# Antibody mutants against a phage protein

Target, a phage protein: MITIQAAIDMATEEGFTITTDYKVSNGISRPPRKVFHVKHKKSGNTVTVRQVYGGSKTWEANGDRGTRAQMIVDAMRQIKRELNEVWGA

Starting antibody Fv, with each chain numbered sequentially: VH: QVHLVQSGAEVKKPGASVKVSCKASGYTFTEYYVHWVRQAPGQRLEWMGWIDPENGKTRYSQKFQDRVTITRDTSASTAYMELSSLRSEDTAVYYCALTNLKDQSYPFRIWGQGTMVTVSS VL: DIVMTQSPDSLAVSLGERATINCKSSQNLYSYSVGQNLLAWYQQKPGQPPKLLFYWASTRESGVPDRFSGSGSGTDFTLTISSLQAEDVAVYYCHQSRKAPLTFGGGTKVEIK

The predicted pose of the binder on its target:
């Protein structure tokens, strides 16, 4: 199991930034969700990961769910895969 | 302000090679990938490959992999495309075009004027 | 390779009438890391390089007249000219940048009827 700090350190070393901004929902009937962004610095490509409603420690992006650390790793892999299909990793 | 100027028209015999230049100005040369795209008369545009001018890394369409070489000279802000073993079906207008990865849309917003290459016996 | 199929191959439209150009891709053009469909439209007139009209399927490039609109998602995309003008006579191409090799549609020639 990867720790959150190990995931952040891995992301930083591989040229990503992690932000922990709160995203204020523009949805009138829903409370804001905690979000973070996994951004590839060179390309600007970004995956936004959102906390699952209901107070769980579960996060989601692009149809996948996991811990915050796992979602950082999965987001990096997704961005690298997409970039490699055209521009190389 | 940003623009690409290509070398002039070429007439070649089958089996020869052609090298087309694309001189860039009005931007930081290493920030944009340079693509080469050709268009035979009356035909669709056909992507040939790109170069990352920062490091010289290239990617080629598999169709052209064996015959195309894309290079750059960063001190001259110029990219080059060389196509070898020319055939009559290589008769086309050859364009250079730019993408900036930070654009995140990857469109070809800036194009060179095109270089007509004619391959005839 | 992602095959881009345009229809029709040619289109004759009276001045002031609507022109509709369709583009279908053989694979989904949506990018999760960009959050957009990586589909662009170009206009090309004789002797000129292509001119960008739309990117992300529906986002208008600066300087493109309001009579042009782009729509669609996934694999089905449309370029519409709501009121054809004489200067709109050109060949129109769709283009995908989701996966290499980057591929273009076969083009749609728009003419005045």
């Amino acid at each position: 199991m990867i720790t959150i700090q190990a995931a952040i350190d891995m992301a930083t070393e591989e040229g990503f930034t992690i932000t922990t901004d709160y995203k204020v929902s523009n949805g009138i009937s829903r409370p804001p969700r905690k979000v973070f962004h996994v951004k590839h610095k060179k390309s600007g490509n970004t995956v936004t990961v959102r906390q699952v409603y209901g107070g769980s420690k579960t996060w989601e992006a692009n149809g996948d769910r996991g811990t915050r650390a796992q979602m950082i790793v999965d987001a990096m892999r997704q961005i690298k895969r997409e970039l490699n299909e055209v521009w190389g990793a | 302000q940003v623009h690409l100027v290509q070398s002039g028209a070429e007439v070649k015999k089958p089996g020869a090679s052609v090298k087309v230049s694309c001189k860039a100005s009005g931007y930081t040369f290493t920030e944009y990938y340079v693509h080469w795209v050709r268009q035979a008369p009356g035909q669709r545009l056909e992507w040939m490959g790109w170069i990352d001018p920062e490091n010289g890394k290239t990617r080629y369409s598999q169709k052209f992999q064996d015959r195309v070489t894309i290079t750059r000279d960063t001190s001259a802000s110029t990219a080059y495309m060389e196509l070898s073993s020319l055939r009559s079906e290589d008769t086309a207008v050859y364009y250079c075009a730019l993408t900036n990865l930070k654009d995140q849309s990857y469109p070809f917003r800036i194009w060179g004027q095109g270089t007509m290459v004619t391959v005839s016996s | 390779d992602i095959v881009m199929t345009q229809s029709p191959d040619s289109l004759a439209v009276s001045l002031g009438e609507r022109a509709t150009i369709n583009c279908k891709s053989s694979q989904n053009l949506y990018s999760y890391s960009v959050g957009q469909n990586l589909l662009a439209w170009y206009q090309q007139k004789p002797g000129q390089p292509p001119k960008l009209l739309f990117y992300w399927a529906s986002t208008r490039e600066s300087g493109v007249p309001d009579r042009f609109s782009g729509s669609g998602s996934g694999t089905d995309f449309t370029l519409t000219i709501s009121s054809l003008q004489a200067e709109d006579v050109a060949v129109y191409y769709c283009h995908q940048s989701r996966k290499a090799p980057l591929t273009f549609g076969g083009g749609t020639k728009v003419e005045i009827k």

All structures and binding outcomes here were computed, not measured.

## 1. Light-chain Y32T/S33R

In CDR-L1, Y32 lay against target N62, and its backbone hydrogen-bonded to target E82. S33 hydrogen-bonded to target N45, T46 and E82 and touched I79. Predicted binding was far weaker than for the starting design. No reliable pose emerged, possibly because arginine could not fit where serine bridged the target's strand and helix.

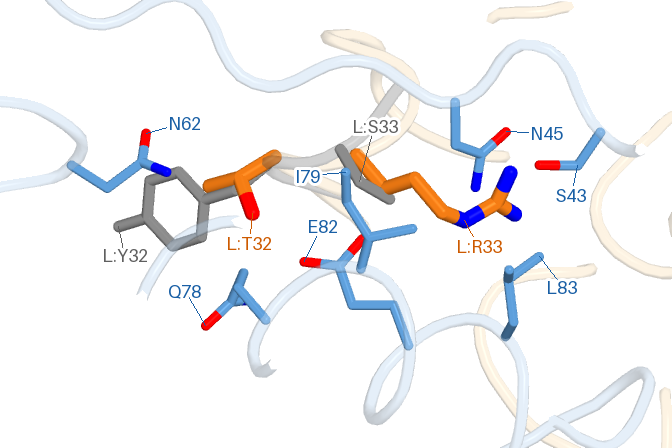
Light-chain Y32T/S33R overlaid on the earlier pose near target N45, N62 and E82, with old side chains gray, new ones orange and target residues blue. In every panel, a dashed line is a polar contact in that particular model; the description keeps to bonds found in a majority of the models.

## 2. Heavy-chain T99W, light-chain S33Y

Heavy-chain T99, in CDR-H3, rested against target W87, while light-chain S33 linked target N45 and E82. The mutant was predicted to bind much worse. Its placement was uncertain, and either aromatic ring may have crowded a site that had held a small residue.

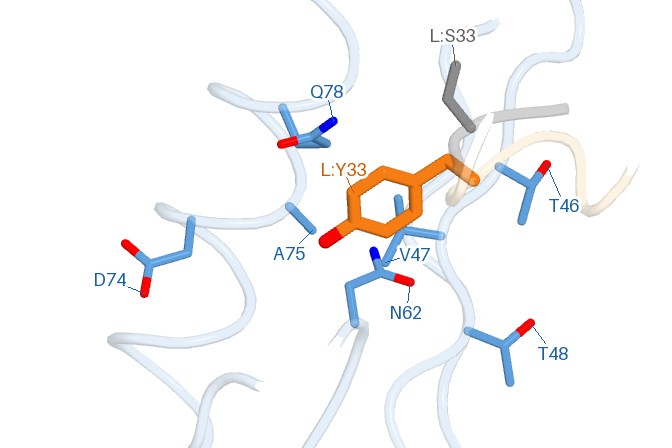
Light-chain S33Y overlaid on the earlier pose near target T46, V47 and Q78.

## 3. Heavy-chain Y106L, light-chain Y32I

Heavy-chain Y106, in CDR-H3, hydrogen-bonded to target N45 and packed against W87; light-chain Y32 touched target N62. The pair was inferior by the computed score. Light-chain I32 kept the old contacts and added target Q78, but heavy-chain L106, lacking a ring and hydroxyl, made no lasting contact. Heavy-chain E54 also lost its salt bridge to target K42. These losses probably outweighed the gains.

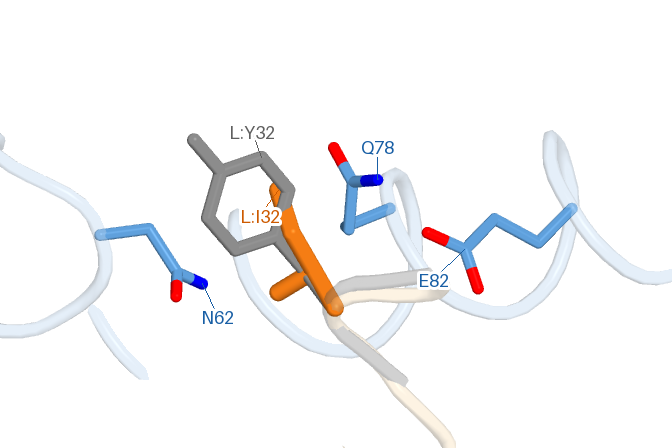
Light-chain Y32I with target N62, Q78 and E82.

## 4. Heavy-chain Y106R, light-chain S33K

Heavy-chain Y106 and light-chain S33 both hydrogen-bonded to target N45, and the serine also engaged target E82. Predicted binding fell sharply. The model found no dependable pose. Lysine could in principle pair with E82, but its length may not have suited the serine's site.

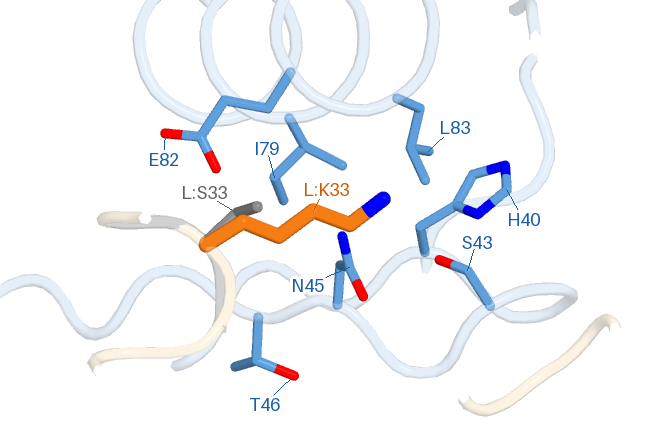
Light-chain S33K overlaid on the earlier pose near target N45, I79 and E82.

## 5. Heavy-chain D52N, light-chain Y32R

Heavy-chain D52, in CDR-H2, formed a salt bridge with target K42, and light-chain Y32 leaned on target N62. This mutant was predicted to bind worse. Light-chain R32 gained a hydrogen bond to the target N62 backbone and reached Q78, whereas neutral heavy-chain N52 no longer engaged the target. The lost charge pair was a plausible cause, though not tested alone.

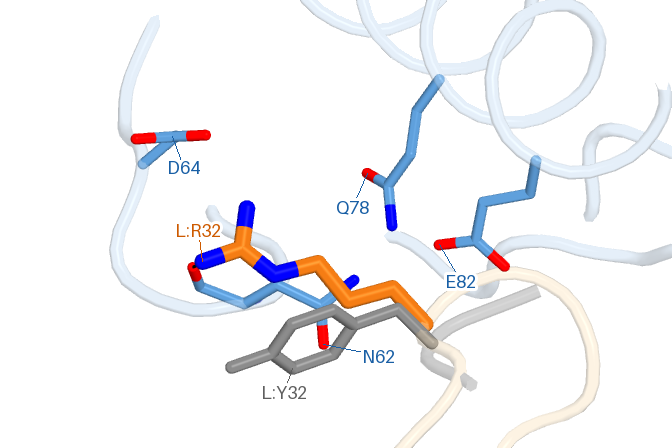
Light-chain Y32R with target N62, D64, Q78 and E82.

## 6. Heavy-chain T99D, light-chain L102F

Heavy-chain T99 and light-chain L102, in CDR-L3, touched W87 and V86, respectively, at the hydrophobic end of the target helix. By the computed score, the mutant was far inferior. It could not be placed with confidence. Burying a charge beside target W87 could have been costly, as could the larger phenylalanine.

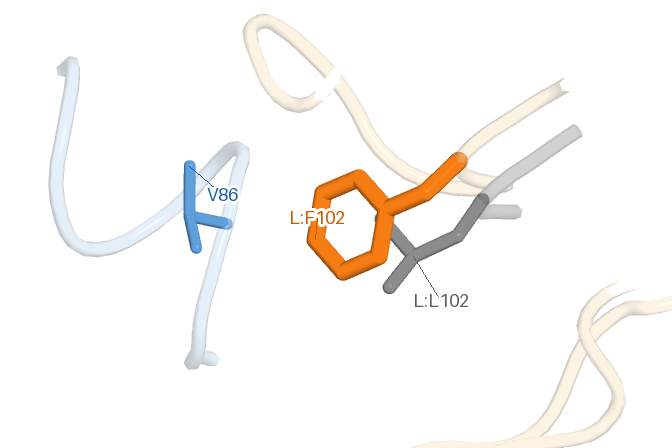
Light-chain L102F with target V86.

## 7. Heavy-chain W50S, light-chain S33N

Heavy-chain W50, in CDR-H2, covered target V86 and W87 and hydrogen-bonded to the V86 backbone. Light-chain S33 tied into target N45, T46 and E82. Predicted binding was weaker. Heavy-chain S50 made no stable contact; light-chain N33 kept a hydrogen bond to target E82 but none to the strand, and light-chain Y32 lost its contacts. Both the missing ring and the disturbed loop probably contributed.

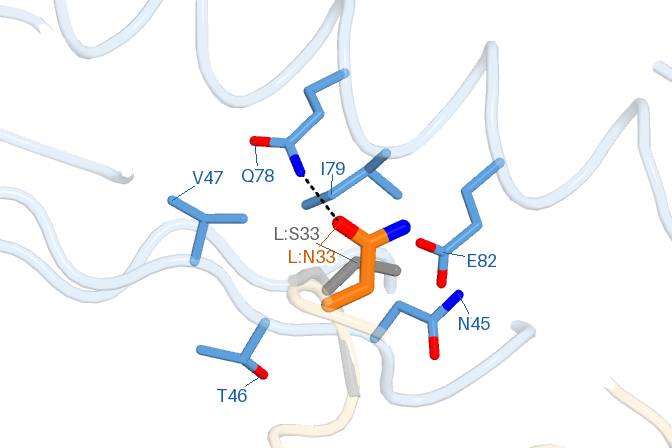
Light-chain S33N with target N45, T46, I79 and E82.

## 8. Heavy-chain Q104R, light-chain S31A

Heavy-chain Q104, in CDR-H3, hydrogen-bonded to the target G44 backbone, and light-chain S31, in CDR-L1, to target E82. Predicted binding was stronger, and both mutations entered the running best. Heavy-chain R104 lay along target G44 and N45, while light-chain A31 only grazed E82. Light-chain R98 gained a salt bridge to target E82, and light-chain Y32 reached Q78. Removing the serine hydroxyl may have freed the glutamate for a charged partner.

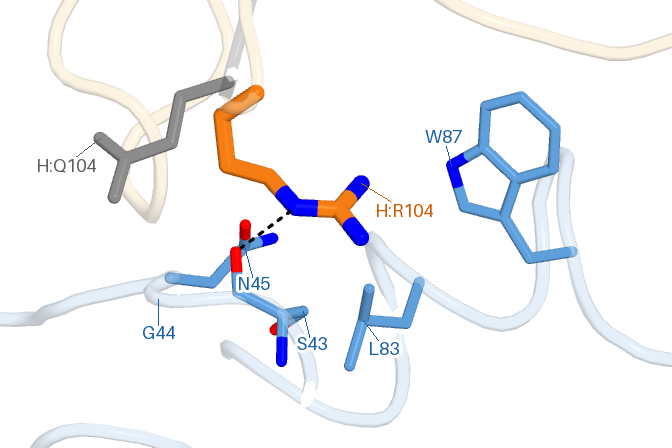
Heavy-chain Q104R with target G44, N45 and W87.

## 9. Heavy-chain Y33T, light-chain S33N

Heavy-chain Y33, in CDR-H1, packed against target W87, and light-chain S33 bridged the target's strand and helix. The mutant was predicted to bind far worse than the running best. No trustworthy pose remained to explain why, although asparagine had already bonded less fully than serine in mutant 7.

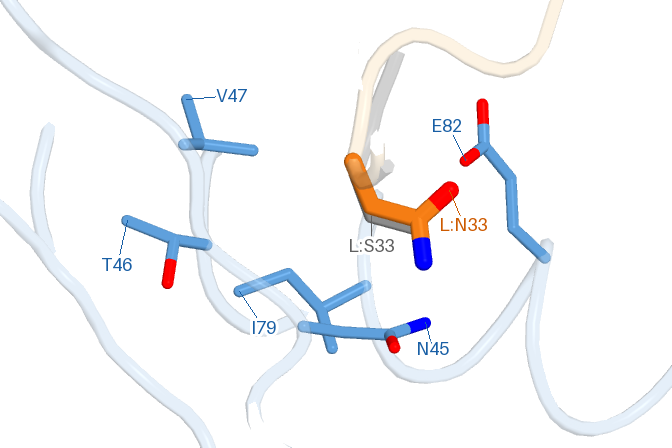
Light-chain S33N overlaid on the earlier pose near target N45, T46 and E82.

## 10. Light-chain A31S/V34T

In CDR-L1, A31 only brushed target E82, and V34 lightly touched target N45 and E82. The result was inferior by the computed score. Light-chain T34 stayed marginal. Restored light-chain S31 hydrogen-bonded to target E82 again, and light-chain R98 lost its salt bridge there. This suggested competition for the glutamate, although V34T may also have mattered.

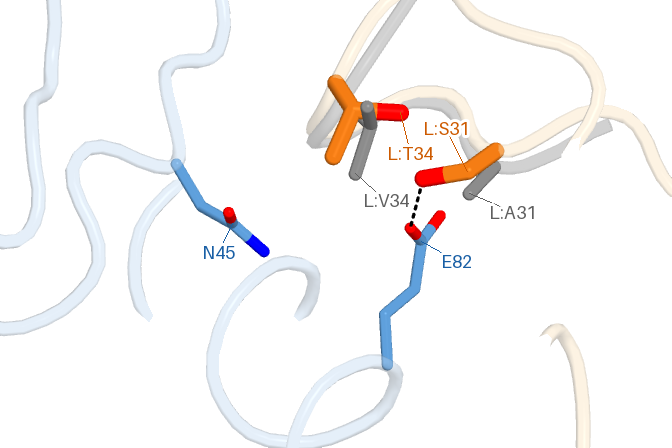
Light-chain A31S/V34T with target N45 and E82.

## 11. Heavy-chain Y33A/P107G

Y33 rested on target W87, while P107, in CDR-H3, had no persistent target contact. This mutant was predicted to bind better and became the running best, retaining the mutations of mutant 8. Heavy-chain A33 scarcely reached target W87, and heavy-chain G107 made no contact. However, heavy-chain K57 gained a hydrogen bond to the target A89 backbone, R59 packed against target G88, and Y106 against target V86. Heavy-chain W50 and R59 gave up backbone bonds to target V86 and G88, respectively. Extra room or loop flexibility may have let the target's C-terminus settle differently.

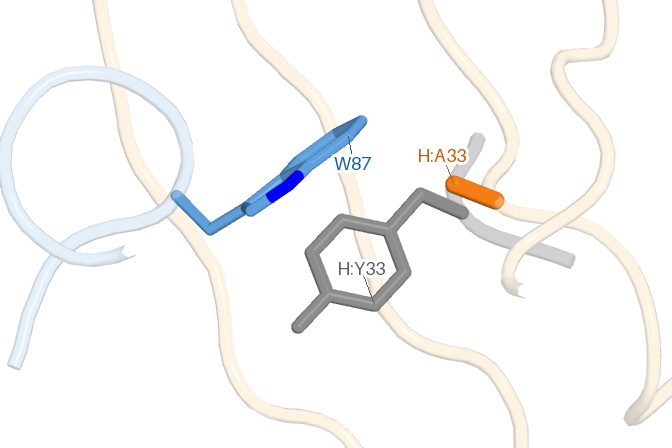
Heavy-chain Y33A with target W87.

## 12. Heavy-chain A33Y, light-chain Y32L

Heavy-chain A33 hardly touched target W87; light-chain Y32 contacted target N62, Q78 and E82. Predicted binding was weaker than for the running best. Light-chain L32 preserved those contacts. The restored heavy-chain Y33 packed against target W87, and the contact changes around the target's C-terminus in mutant 11 were reversed, making the tyrosine the likelier cause.

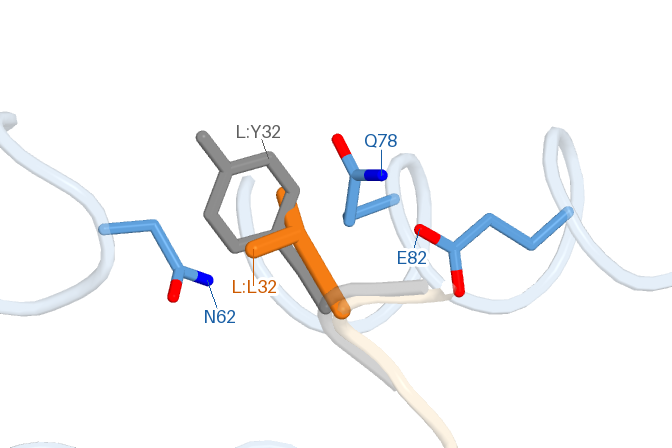
Light-chain Y32L with target N62, Q78 and E82.

## 13. Heavy-chain D52W/T99M

D52 paired with target K42, and T99 by now only skimmed target W87. The mutant was predicted to bind much worse. Heavy-chain M99 packed against target W87, but heavy-chain W52 had no consistent contact. Losing the salt bridge while adding bulk at both sites probably outweighed the new packing.

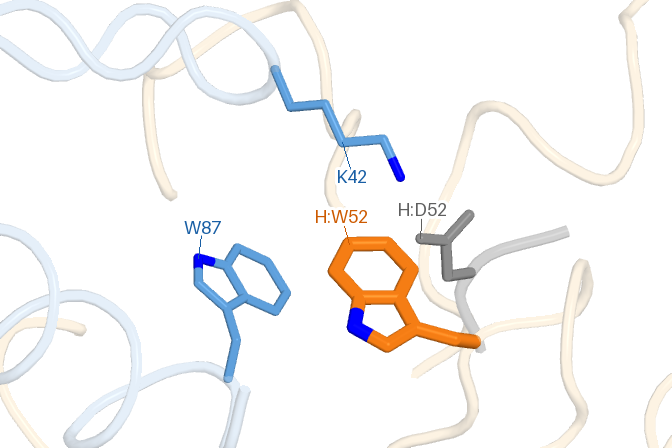
Heavy-chain D52W with target K42 and W87.

## 14. Heavy-chain D52W, light-chain R98V

Both mutations replaced charged residues: heavy-chain D52 paired with target K42, and light-chain R98, in CDR-L3, with target E82 and E85. By the computed score, the mutant was inferior. Heavy-chain W52 only grazed target W87, and light-chain V98 made faint contact with target E85 and V86. Some packing appeared elsewhere, but apparently could not replace the salt bridges.

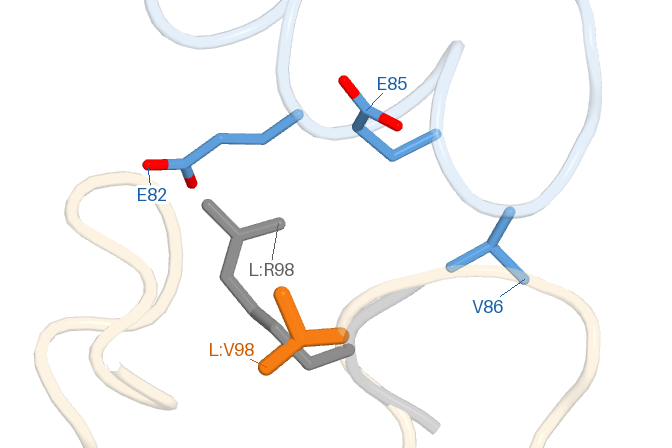
Light-chain R98V with target E82, E85 and V86.

## 15. Light-chain Y32L/N37S

Y32 lay against target N62 and Q78, while N37, also in CDR-L1, made no regular contact. Predicted binding was about the same, so the running best stood. Light-chain L32 kept the tyrosine's contacts and S37 added none, suggesting that the ring was dispensable. Light-chain R98 lost its salt bridge to target E82 without evident cost, so that bridge did not appear essential.

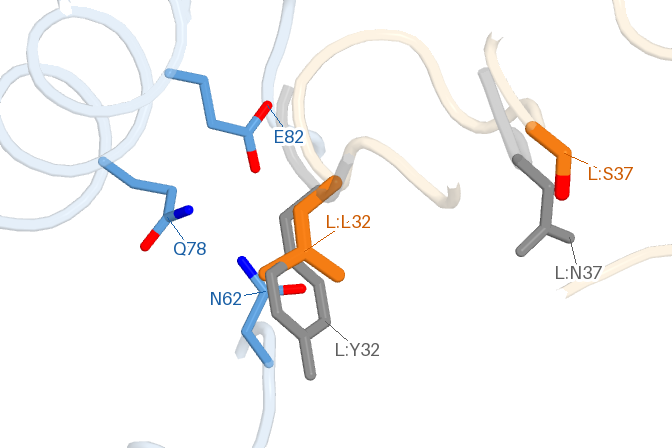
Light-chain Y32L/N37S with target N62, Q78 and E82.

## 16. Heavy-chain N100P, light-chain Y32L

Heavy-chain N100, in CDR-H3, did not consistently reach the target; light-chain Y32 met target N62, Q78 and E82. The mutant was predicted to bind about equally well and was not kept. Heavy-chain P100 also made no contact, and light-chain L32 again stood in for tyrosine, probably because the bond to target E82 came from the backbone.

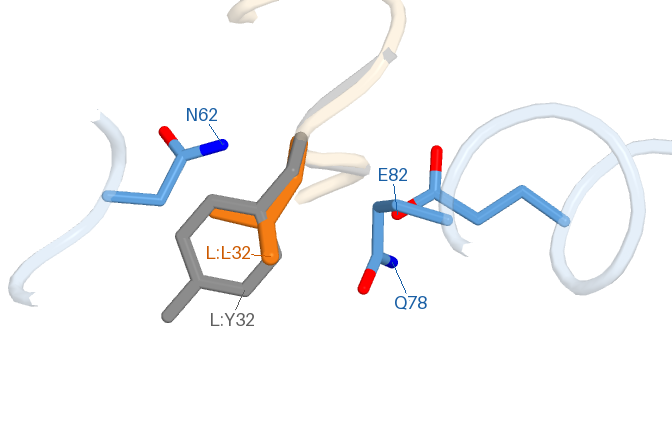
Light-chain Y32L with target N62, Q78 and E82.

## 17. Heavy-chain N100P/G107P

Neither CDR-H3 residue had a lasting target contact. By the computed score, the mutant was roughly level with the running best, which stayed. Neither proline engaged the target. Heavy-chain R104 shifted from target G44 to W87, while heavy-chain E54 and Y106 lost their bonds to target K42 and N45, respectively. Tolerance of the restored proline hinted that glycine had not driven the gain in mutant 11.

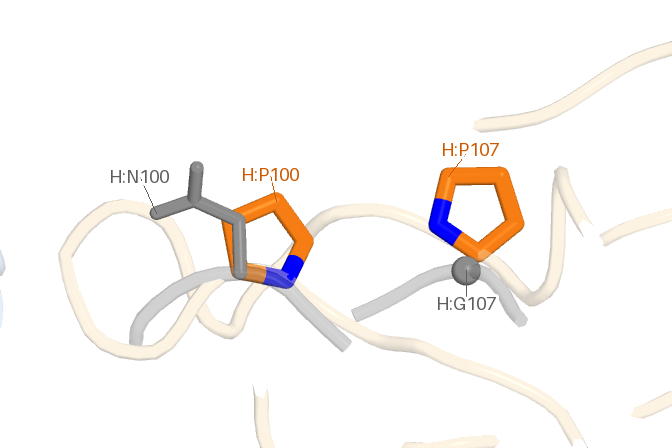
Heavy-chain N100P/G107P, with no target residue close enough to be drawn.

## 18. Heavy-chain A33Y/Y106M

A33 made slight contact with target W87, while Y106 hydrogen-bonded to target N45 and covered V86 and W87. Predicted binding changed little, and neither mutation was kept. Heavy-chain M106 had no stable contact and D52 lost its salt bridge, but heavy-chain Y33 and R104 packed against target W87. This packing may have compensated, though the contacts did not fully explain the difference from mutant 12.

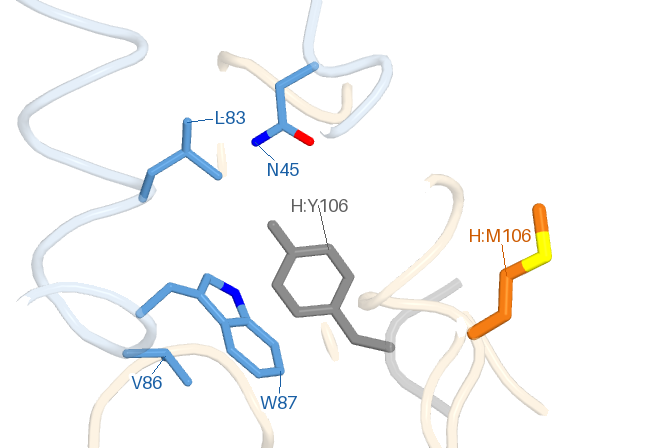
Heavy-chain Y106M with target N45, V86 and W87.

## Final design and target preferences

The overall best was mutant 11, carrying heavy-chain Y33A/Q104R/P107G and light-chain S31A. Its predicted binding was far stronger than that of the starting design, with moderate confidence in the modelled interface.

Final sequence: VH: QVHLVQSGAEVKKPGASVKVSCKASGYTFTEYAVHWVRQAPGQRLEWMGWIDPENGKTRYSQKFQDRVTITRDTSASTAYMELSSLRSEDTAVYYCALTNLKDRSYGFRIWGQGTMVTVSS VL: DIVMTQSPDSLAVSLGERATINCKSSQNLYAYSVGQNLLAWYQQKPGQPPKLLFYWASTRESGVPDRFSGSGSGTDFTLTISSLQAEDVAVYYCHQSRKAPLTFGGGTKVEIK

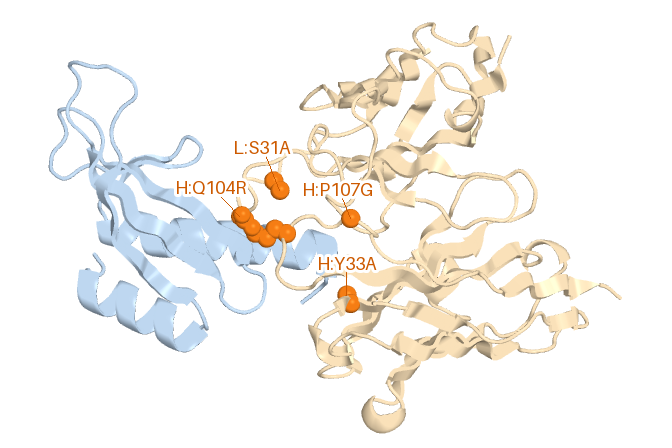
The final complex, with the target pale blue, the antibody pale orange and side chains that differ from the start as orange spheres.

Because mutations came in pairs, individual preferences remained inferences. The predictions most consistently favored a small hydrogen-bonding serine at light-chain 33, joining target N45 and T46 to E82. They also favored complementary charges: heavy-chain D52 and E54 facing target K42, and light-chain R98 facing target E82 and E85, with alanine at light-chain 31.

At the helix end, target V86 and W87 were best served by packing from heavy-chain H35, W50, R59 and Y106, although the tyrosine was replaceable in one combination. Heavy-chain K57 and R59 and light-chain A100 hydrogen-bonded to the nearby target backbone. The best design also had a small residue at heavy-chain 33 and a long arginine at heavy-chain 104, lying along target G44 and N45. Light-chain 32 accepted tyrosine or leucine.

The predictions favored avoiding larger residues at light-chain 33, bulk or charge at heavy-chain 99, a small replacement for heavy-chain W50, and removal of the charge at heavy-chain D52 or light-chain R98.